Side-chain recognition between a minibinder and CheE

The target is the chemotaxis protein CheE from Brevundimonas, or possibly one domain of it. Its binding site is a largely helical surface.

Target sequence: MTTGSDKARLFKVRPAIADQIRLPGGKKVGEAVAAADAALDDQRASAVEGLVQGVERLEALCRERSDEDFASIYPIAAHLAGTAGFFETGPFYRAVYSLCELTEKLGGAGRRDWSSVDVHVRSLRLILTTGFEDGPEAKAVLDGLSSLVRRVEAAP

Starting minibinder, 89 residues: MKEKFEKFYKDSRKAAKIFLQDGKGEITIEELEKELNKLLDELMEDIQEEIREKGDEITDLRKENLQLGFNGARDIIKEKLEFSRRDAQ

Predicted starting complex, target first:
Amino acid sequence: MTTGSDKARLFKVRPAIADQIRLPGGKKVGEAVAAADAALDDQRASAVEGLVQGVERLEALCRERSDEDFASIYPIAAHLAGTAGFFETGPFYRAVYSLCELTEKLGGAGRRDWSSVDVHVRSLRLILTTGFEDGPEAKAVLDGLSSLVRRVEAAP
Amino acid sequence: MKEKFEKFYKDSRKAAKIFLQDGKGEITIEELEKELNKLLDELMEDIQEEIREKGDEITDLRKENLQLGFNGARDIIKEKLEFSRRDAQ
Repeated sequence: MTTGSDKARLFKVRPAIADQIRLPGGKKVGEAVAAADAALDDQRASAVEGLVQGVERLEALCRERSDEDFASIYPIAAHLAGTAGFFETGPFYRAVYSLCELTEKLGGAGRRDWSSVDVHVRSLRLILTTGFEDGPEAKAVLDGLSSLVRRVEAAP
Repeated sequence: MKEKFEKFYKDSRKAAKIFLQDGKGEITIEELEKELNKLLDELMEDIQEEIREKGDEITDLRKENLQLGFNGARDIIKEKLEFSRRDAQ
């Protein structure tokens, strides 16, 4: 019954990263936790700069409204959604998720509703300007976006 | 479905924190990427299940575009974390 796996079980080095995700906290000594948190905070600031640049790209597309550029909206929005979701941007993430849904549905239908896209992009800019505050103003913006997407879905 | 995305990002952030807390560098960037890929695969499977339950037929193009968008975001996140830990070692 003795096998090579007995050695591995007796002196396990580290649990897999997947196992550590399941554990509460996953705590280390306080210095390591603080360093990790600080590193994530630094990367968040850098990521927000990337969100600003992405919104600038979307705003430029909405100013030109070139039909050949419409397909470019979704990849930009999806990249922003990944960044915004990972770095905890609250209402920004929810608004850009809505833009992803909108442009995917429009693309699948062969439609180029620039007005609906522009409303989303203006909403993203507003949220950036207000510092990602998750309050009544952000809720009203997001409710408006949700209503817009439902009307687009229902359009003949 | 939004709840599934939120779980994915929450678990991805926890994986990133575990990677960054590893002062000895025993967890490689490749191991972090493998876990992020697994989390993304689980999310994509959940999305496909929700599509099937709704009875909607989502085109292969729509599924492909969703996958490409999240793969791109994952690669950017991985790159930023690698730079962050490089300085800690």

The binder meets CheE mainly through helices 1 and 3. They lie around target G82, G85 and F86, extending to the tyrosines Y74, Y93 and Y97 and the acidic E88 and E104. All structures here are predicted, and every binding outcome is computed from them rather than measured. Each mutant carries swaps in the binder and is compared with the working design, the best so far.

1. R13->Q + N65->E changes an arginine that forms a salt bridge with target E88 and hydrogen bonds with the backbone of G85 and F86, and an asparagine resting on target Y74. The interface is predicted to become weaker, and the starting design stays. The mutant cannot be placed reliably on CheE. Losing the arginine's polar network is a plausible cause, but the swaps are not separated.

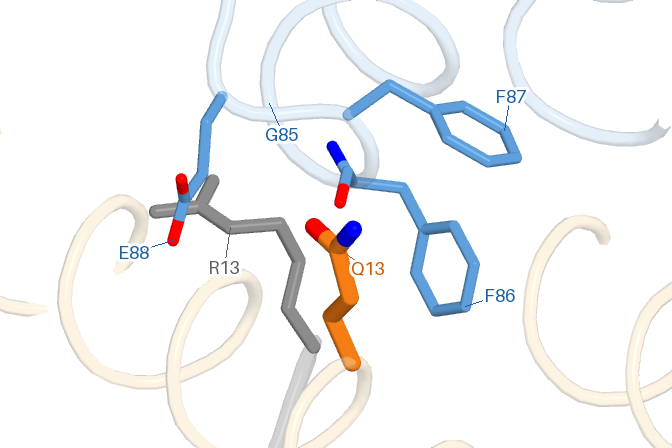
R13->Q, with the old side chain in gray, the new one in orange, and target G85, F86, F87 and E88 in blue. Here and below, any dashes link polar atoms that lie close in one sampled model; the description keeps to bonds found in a majority of the models.

2. F5->W enlarges a helix 1 ring that lies against target Y97. Relative to the working design, the mutant is a better predicted binder and takes its place. Tryptophan still meets Y97, while the binder shifts, bringing its I76 onto target G82 and T83 and easing its A73 off G82. The benefit may come from this reseating as much as from the larger ring.

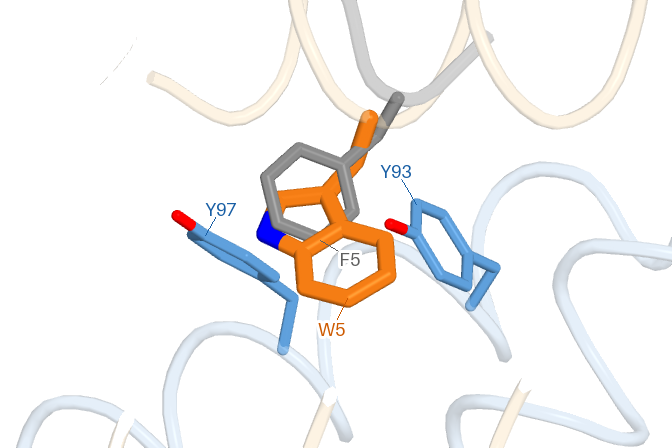
F5->W beside target Y93 and Y97.

3. G69->L + K80->M replaces two helix 3 residues, a glycine grazing target Y74 and A78 and a lysine now against target F87. The computed binding call is a large gain, and both swaps are kept. Leucine covers Y74 and A78, methionine meets target F86, and another shift brings binder I76 against F86 and F87. Added nonpolar burial probably explains the gain, though neither swap can claim it alone.

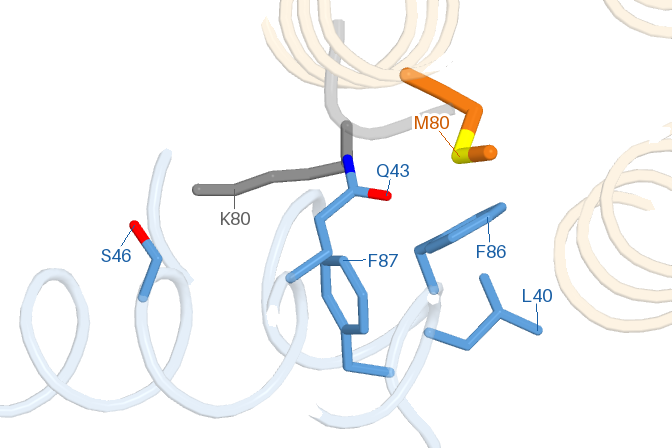
K80->M among target L40, Q43, S46, F86 and F87.

4. M80->E puts an acid in place of the methionine touching target F86. Under this swap the modelled interface becomes much weaker, so methionine stays. Glutamate reaches target Q43 and F87, while binder I76 loses its hold on both phenylalanines. The likely penalty is stripping water from a carboxylate beside aromatic rings that offer no compensating charge.

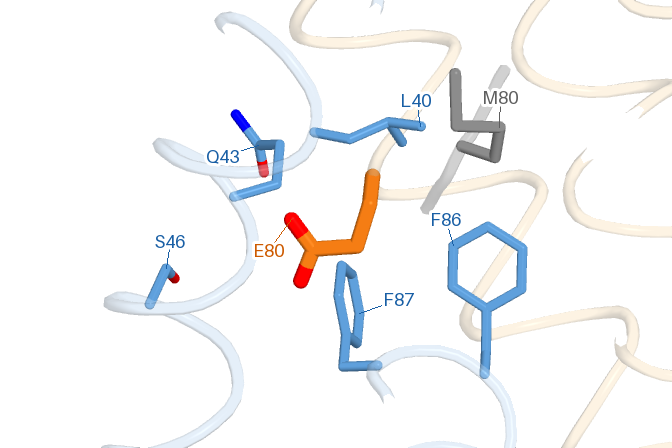
M80->E near target Q43, F86 and F87.

5. E35->R + R62->V + I76->V alters a helix 2 glutamate against target I17, A18 and I21, a helix 3 arginine just reaching target E104, and the isoleucine on target F86 and F87. The mutant is predicted to be a far poorer binder and is dropped. The binder shifts, its R35 has no lasting partner, V62 skims E104, and V76 meets target G82 and F86. Lost helix 2 contact may contribute, but the cost cannot be apportioned.

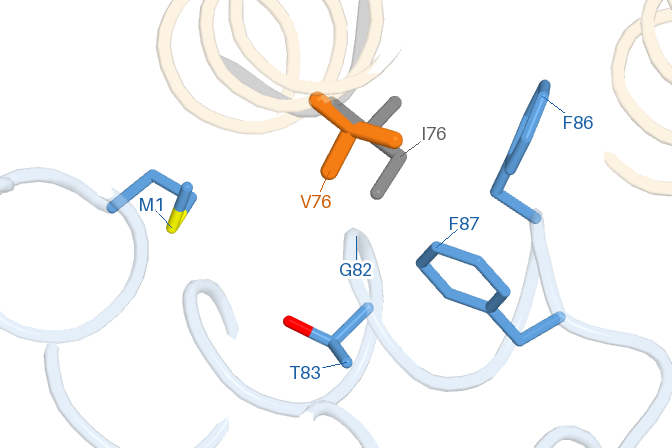
I76->V near target G82, T83, F86 and F87, with the old binder laid onto the new pose.

6. K2->R + W5->F + E31->D involves a lysine held against target Y97 with a backbone hydrogen bond, a tryptophan now only brushing target Y93 and Y97, and a helix 2 glutamate grazing target I17. The predicted call is a gain, and all three are carried forward. Arginine spreads across target Y93, R94 and Y97 despite the like charge of R94, while binder F5 and D31 make only faint contact. The arginine's broader footprint may help, and tryptophan appears dispensable in this setting.

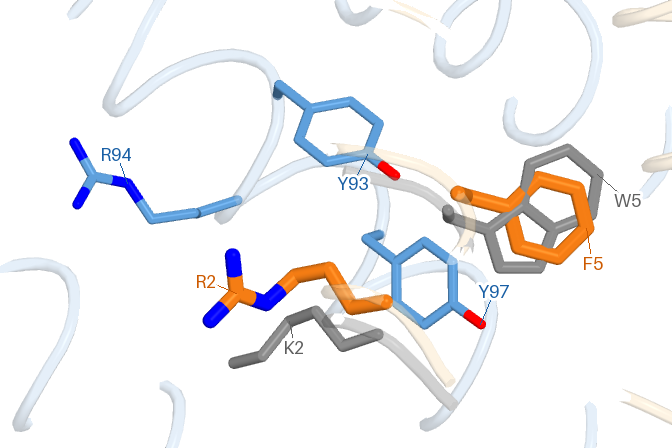
K2->R and W5->F beside target Y93, R94 and Y97.

7. K14->F + E35->Q + F83->L changes a helix 1 lysine hydrogen-bonded to the backbone of target I21, the glutamate on target I17, A18 and I21, and a helix 3 ring on target A39 and Q43. The interface is expected to weaken, and none is kept. Binder F14 and Q35 find no regular partners, and L83 retains only Q43. Each position gives up contact, so the loss may be shared.

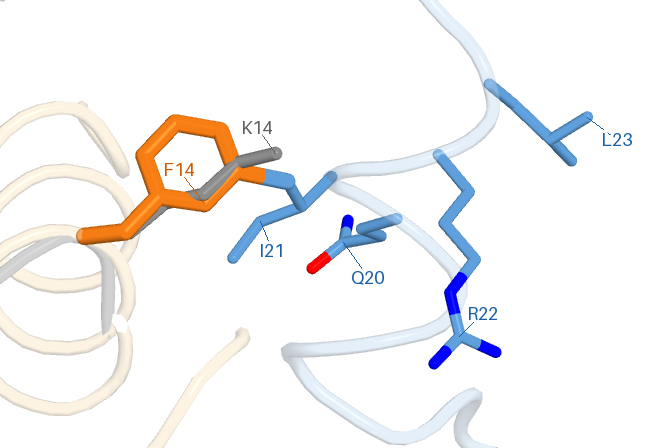
K14->F near target Q20, I21, R22 and L23.

8. A16->V adds two methyl groups to a helix 1 residue with no persistent target contact. Relative to the working design this makes a better predicted binder, and valine is adopted. It reaches target F86, while binder Y9 regains target Y93 and binder R13 recovers its hydrogen bond to the target G85 backbone. The small branched group probably fills a gap beside the phenylalanine.

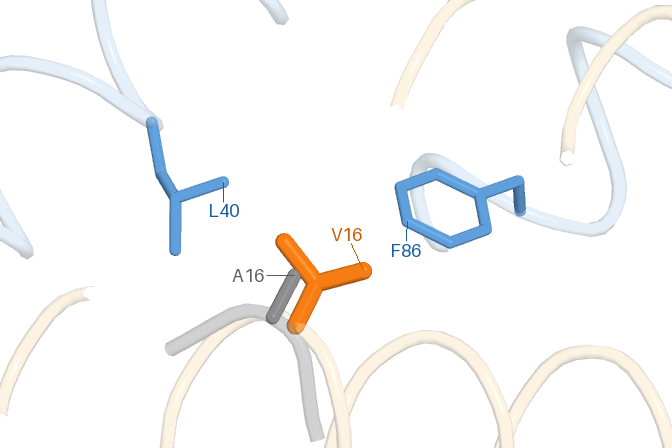
A16->V beside target L40 and F86.

9. M1->F + L69->W replaces the first residue, which brushes target Y97, and the leucine on target A78. The computed call is a loss, and both are discarded. Binder F1 makes no stable contact. Tryptophan hydrogen-bonds to target Y74 and touches A78, A81, Y97 and C100, yet binder V16, I18 and Q21 each lose a contact. The bulky ring may gain its local fit at the expense of helix 1, although it is not tested alone.

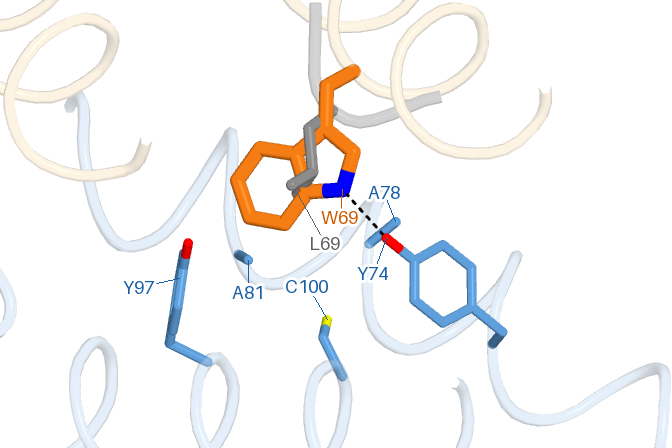
L69->W among target Y74, A78, A81, Y97 and C100.

10. E6->D + I27->R + D87->E changes a helix 1 glutamate against target Y93, a loop isoleucine on target I17, and a helix 3 aspartate just reaching target A39. Under these swaps the modelled interface becomes stronger, and the mutant becomes the working design. Binder D6 hydrogen-bonds to Y93 and E87 settles against A39, while R27 disengages and I18 leaves target Q20 and I21. Better-matched acid lengths may outweigh those losses, though no swap is isolated.

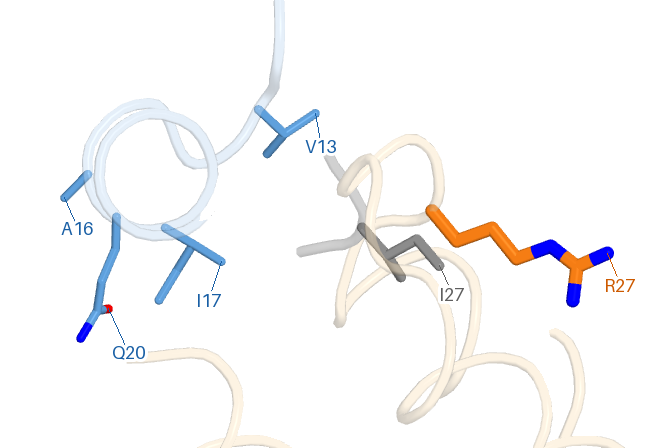
I27->R near target V13, A16, I17 and Q20.

11. K24->Q + T28->D + M80->L alters a loop lysine grazing target R22, a loop threonine with no regular partner, and the methionine now spanning target Q43, F86 and F87. The result is a poorer predicted binder, which is set aside. Neither new loop residue engages CheE, and leucine holds only F86. Its shorter reach is the most visible explanation.

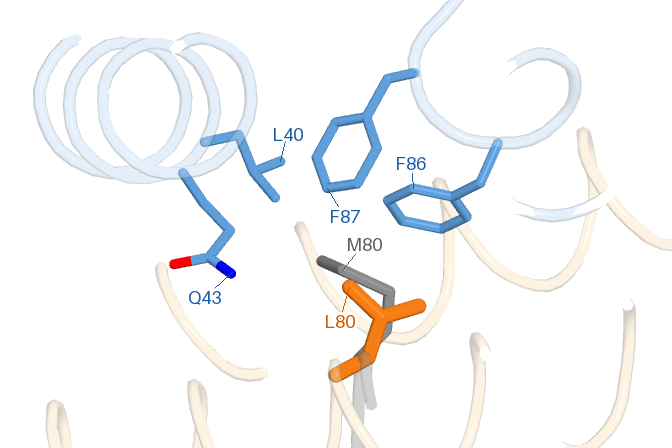
M80->L among target L40, Q43, F86 and F87.

12. A73->R places a long, charged side chain where a helix 3 alanine lightly touches target G82. The predicted binding call is a large loss, and alanine stays. Arginine lies against G82, binder Y9 gains a hydrogen bond to the target A81 backbone, and binder R2 loses its bond to target Y97. These modest changes do not explain so large an effect; crowding or burial of charge is a reasonable guess.

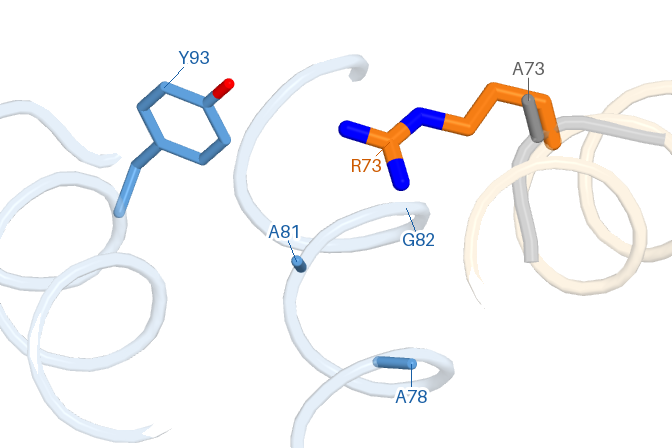
A73->R near target A78, A81, G82 and Y93.

13. R62->Y exchanges an arginine, now in a salt bridge with target E104, for a neutral aromatic residue. The interface is predicted to become weaker, so arginine is retained. Tyrosine still touches E104, but binder N65 loses its hydrogen bond to that acid and binder L69 slips off target Y74. This edge of the site seems to reward an opposite charge more than contact alone.

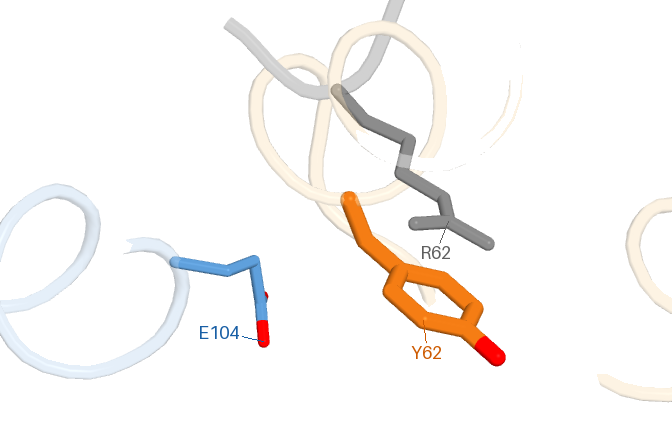
R62->Y beside target E104.

14. M80->L, this time alone, replaces the methionine lying across target Q43, F86 and F87. Relative to the working design, the mutant is a poorer binder in the prediction and is not kept. Leucine again holds only F86, and binder I76 leaves target G82 and T83. Hydrophobicity is apparently insufficient here: methionine's longer, unbranched chain probably fits where leucine's fork cannot.

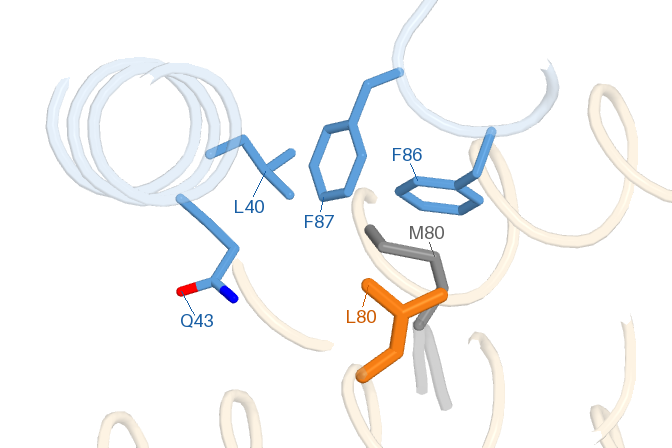
M80->L as a single swap, with target L40, Q43, F86 and F87.

15. Q21->A trims a helix 1 glutamine that rests on target V33 and A36. The computed call is no change, and the working design keeps glutamine. Alanine touches target A32 instead, and binder I18 picks up target I17. One modest nonpolar contact seems to substitute for another, suggesting that the amide contributes little.

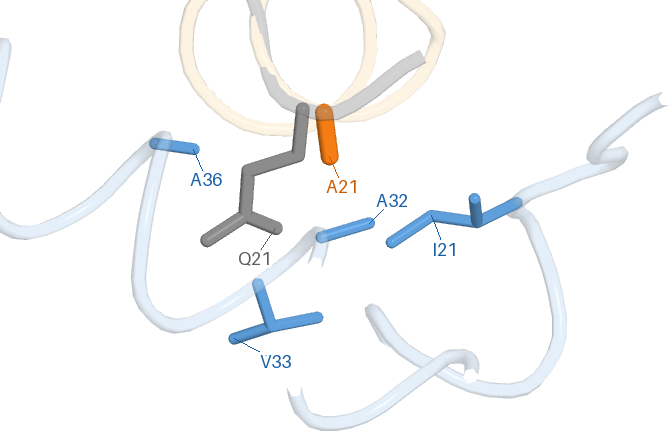
Q21->A near target I21, A32, V33 and A36, with the old binder laid onto the new pose.

16. R2->Q removes the charge from a residue that leans on target Y97 and makes a backbone hydrogen bond with it. The modelled interface becomes neither stronger nor weaker, and arginine remains. Glutamine preserves both interactions, which suggests that they do not depend on a positive charge.

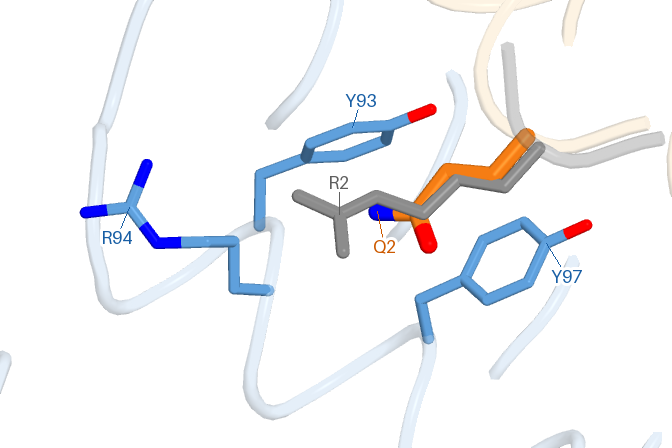
R2->Q beside target Y93, R94 and Y97.

17. Y9->D + D22->I + N65->K replaces a helix 1 tyrosine covering target G82, G85, F86 and Y93, a loop aspartate without lasting contact, and the asparagine that touches target Y74 and hydrogen-bonds to E104. The mutant is predicted to be a much poorer binder and is dropped. No dependable arrangement of the complex emerges, so its contacts are unknown. Trading a central ring for a short acid is a likely cause, though the other swaps may contribute.

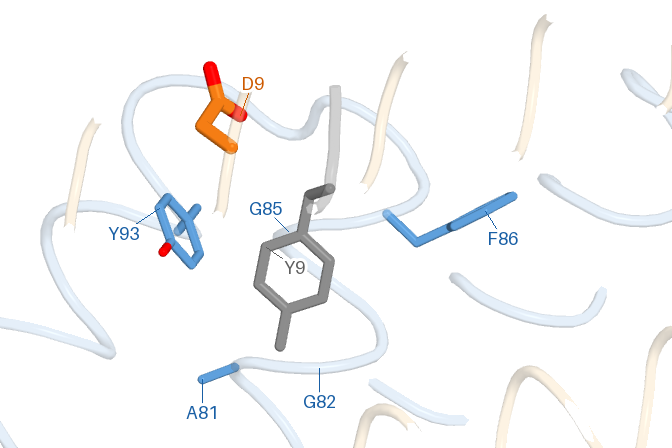
Y9->D near target A81, G82, G85, F86 and Y93, with the mutant laid onto the earlier design's pose.

18. Q21->A + I76->V + E79->K changes the glutamine on target V33 and A36, the isoleucine on target G82, T83 and F86, and a helix 3 glutamate brushing target Q43. The predicted call is no change, and the working design stands. Alanine meets target I21 and A32, valine keeps G82 and F86, and lysine skims target H79. Binder I77 gains contact with F86, perhaps offsetting the smaller valine. This tolerance hints that I76->V does not by itself account for the loss in mutant 5.

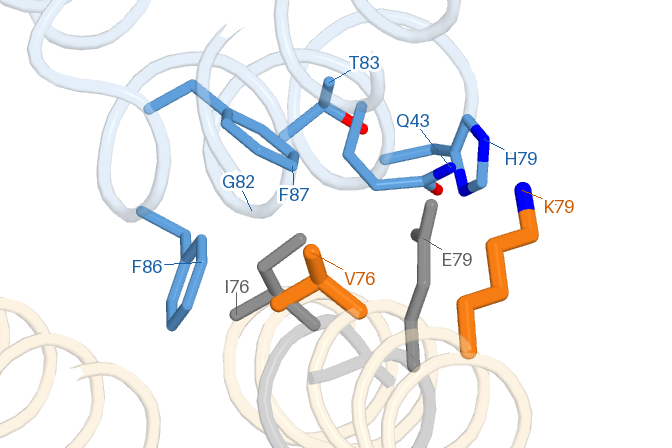
I76->V and E79->K near target Q43, H79, G82, T83, F86 and F87.

The best design overall is mutant 10, predicted to bind far better than the start and with a confidently modelled interface. It carries K2->R + E6->D + A16->V + I27->R + E31->D + G69->L + K80->M + D87->E, with position 5 back at phenylalanine.

Final sequence: MREKFDKFYKDSRKAVKIFLQDGKGERTIEDLEKELNKLLDELMEDIQEEIREKGDEITDLRKENLQLLFNGARDIIKEMLEFSRREAQ

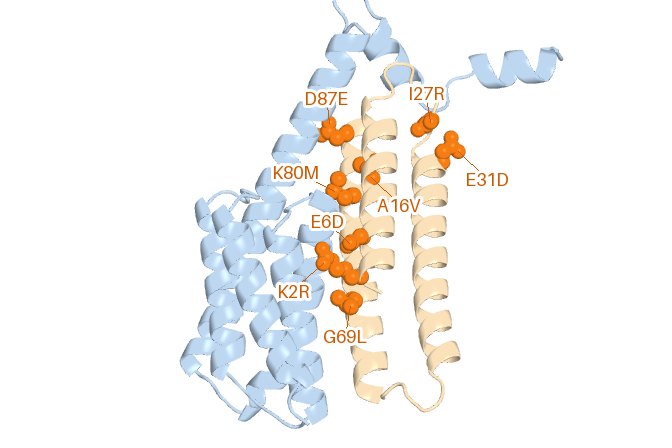
The final complex, with CheE in pale blue, the binder in pale orange, and side chains that differ from the start as orange spheres.

The predictions favor a binder that surrounds target F86 and the neighboring glycines with fitted, largely nonpolar side chains, here Y9, V16, I76 and M80. The clearest preferences are valine over alanine at binder position 16 and methionine over leucine or glutamate at 80. Binder L69 extends this surface over target Y74 and A78, and F83 over target A39 and Q43, though support for these and for Y9 comes from combined swaps.

Around that core, the predictions favor matched polar partners: binder R62 and N65 for target E104, binder R13 for target E88 and the nearby backbone, and binder D6 for target Y93. Of these, only R62 is tested alone. Binder position 2 tolerates glutamine, and position 21 alanine. The changes to avoid for predicted binding are an acid or leucine at 80, arginine in place of the small residue at 73, loss of the positive charge at 62 and, less certainly, an oversized ring at 69 or removal of Y9 or R13.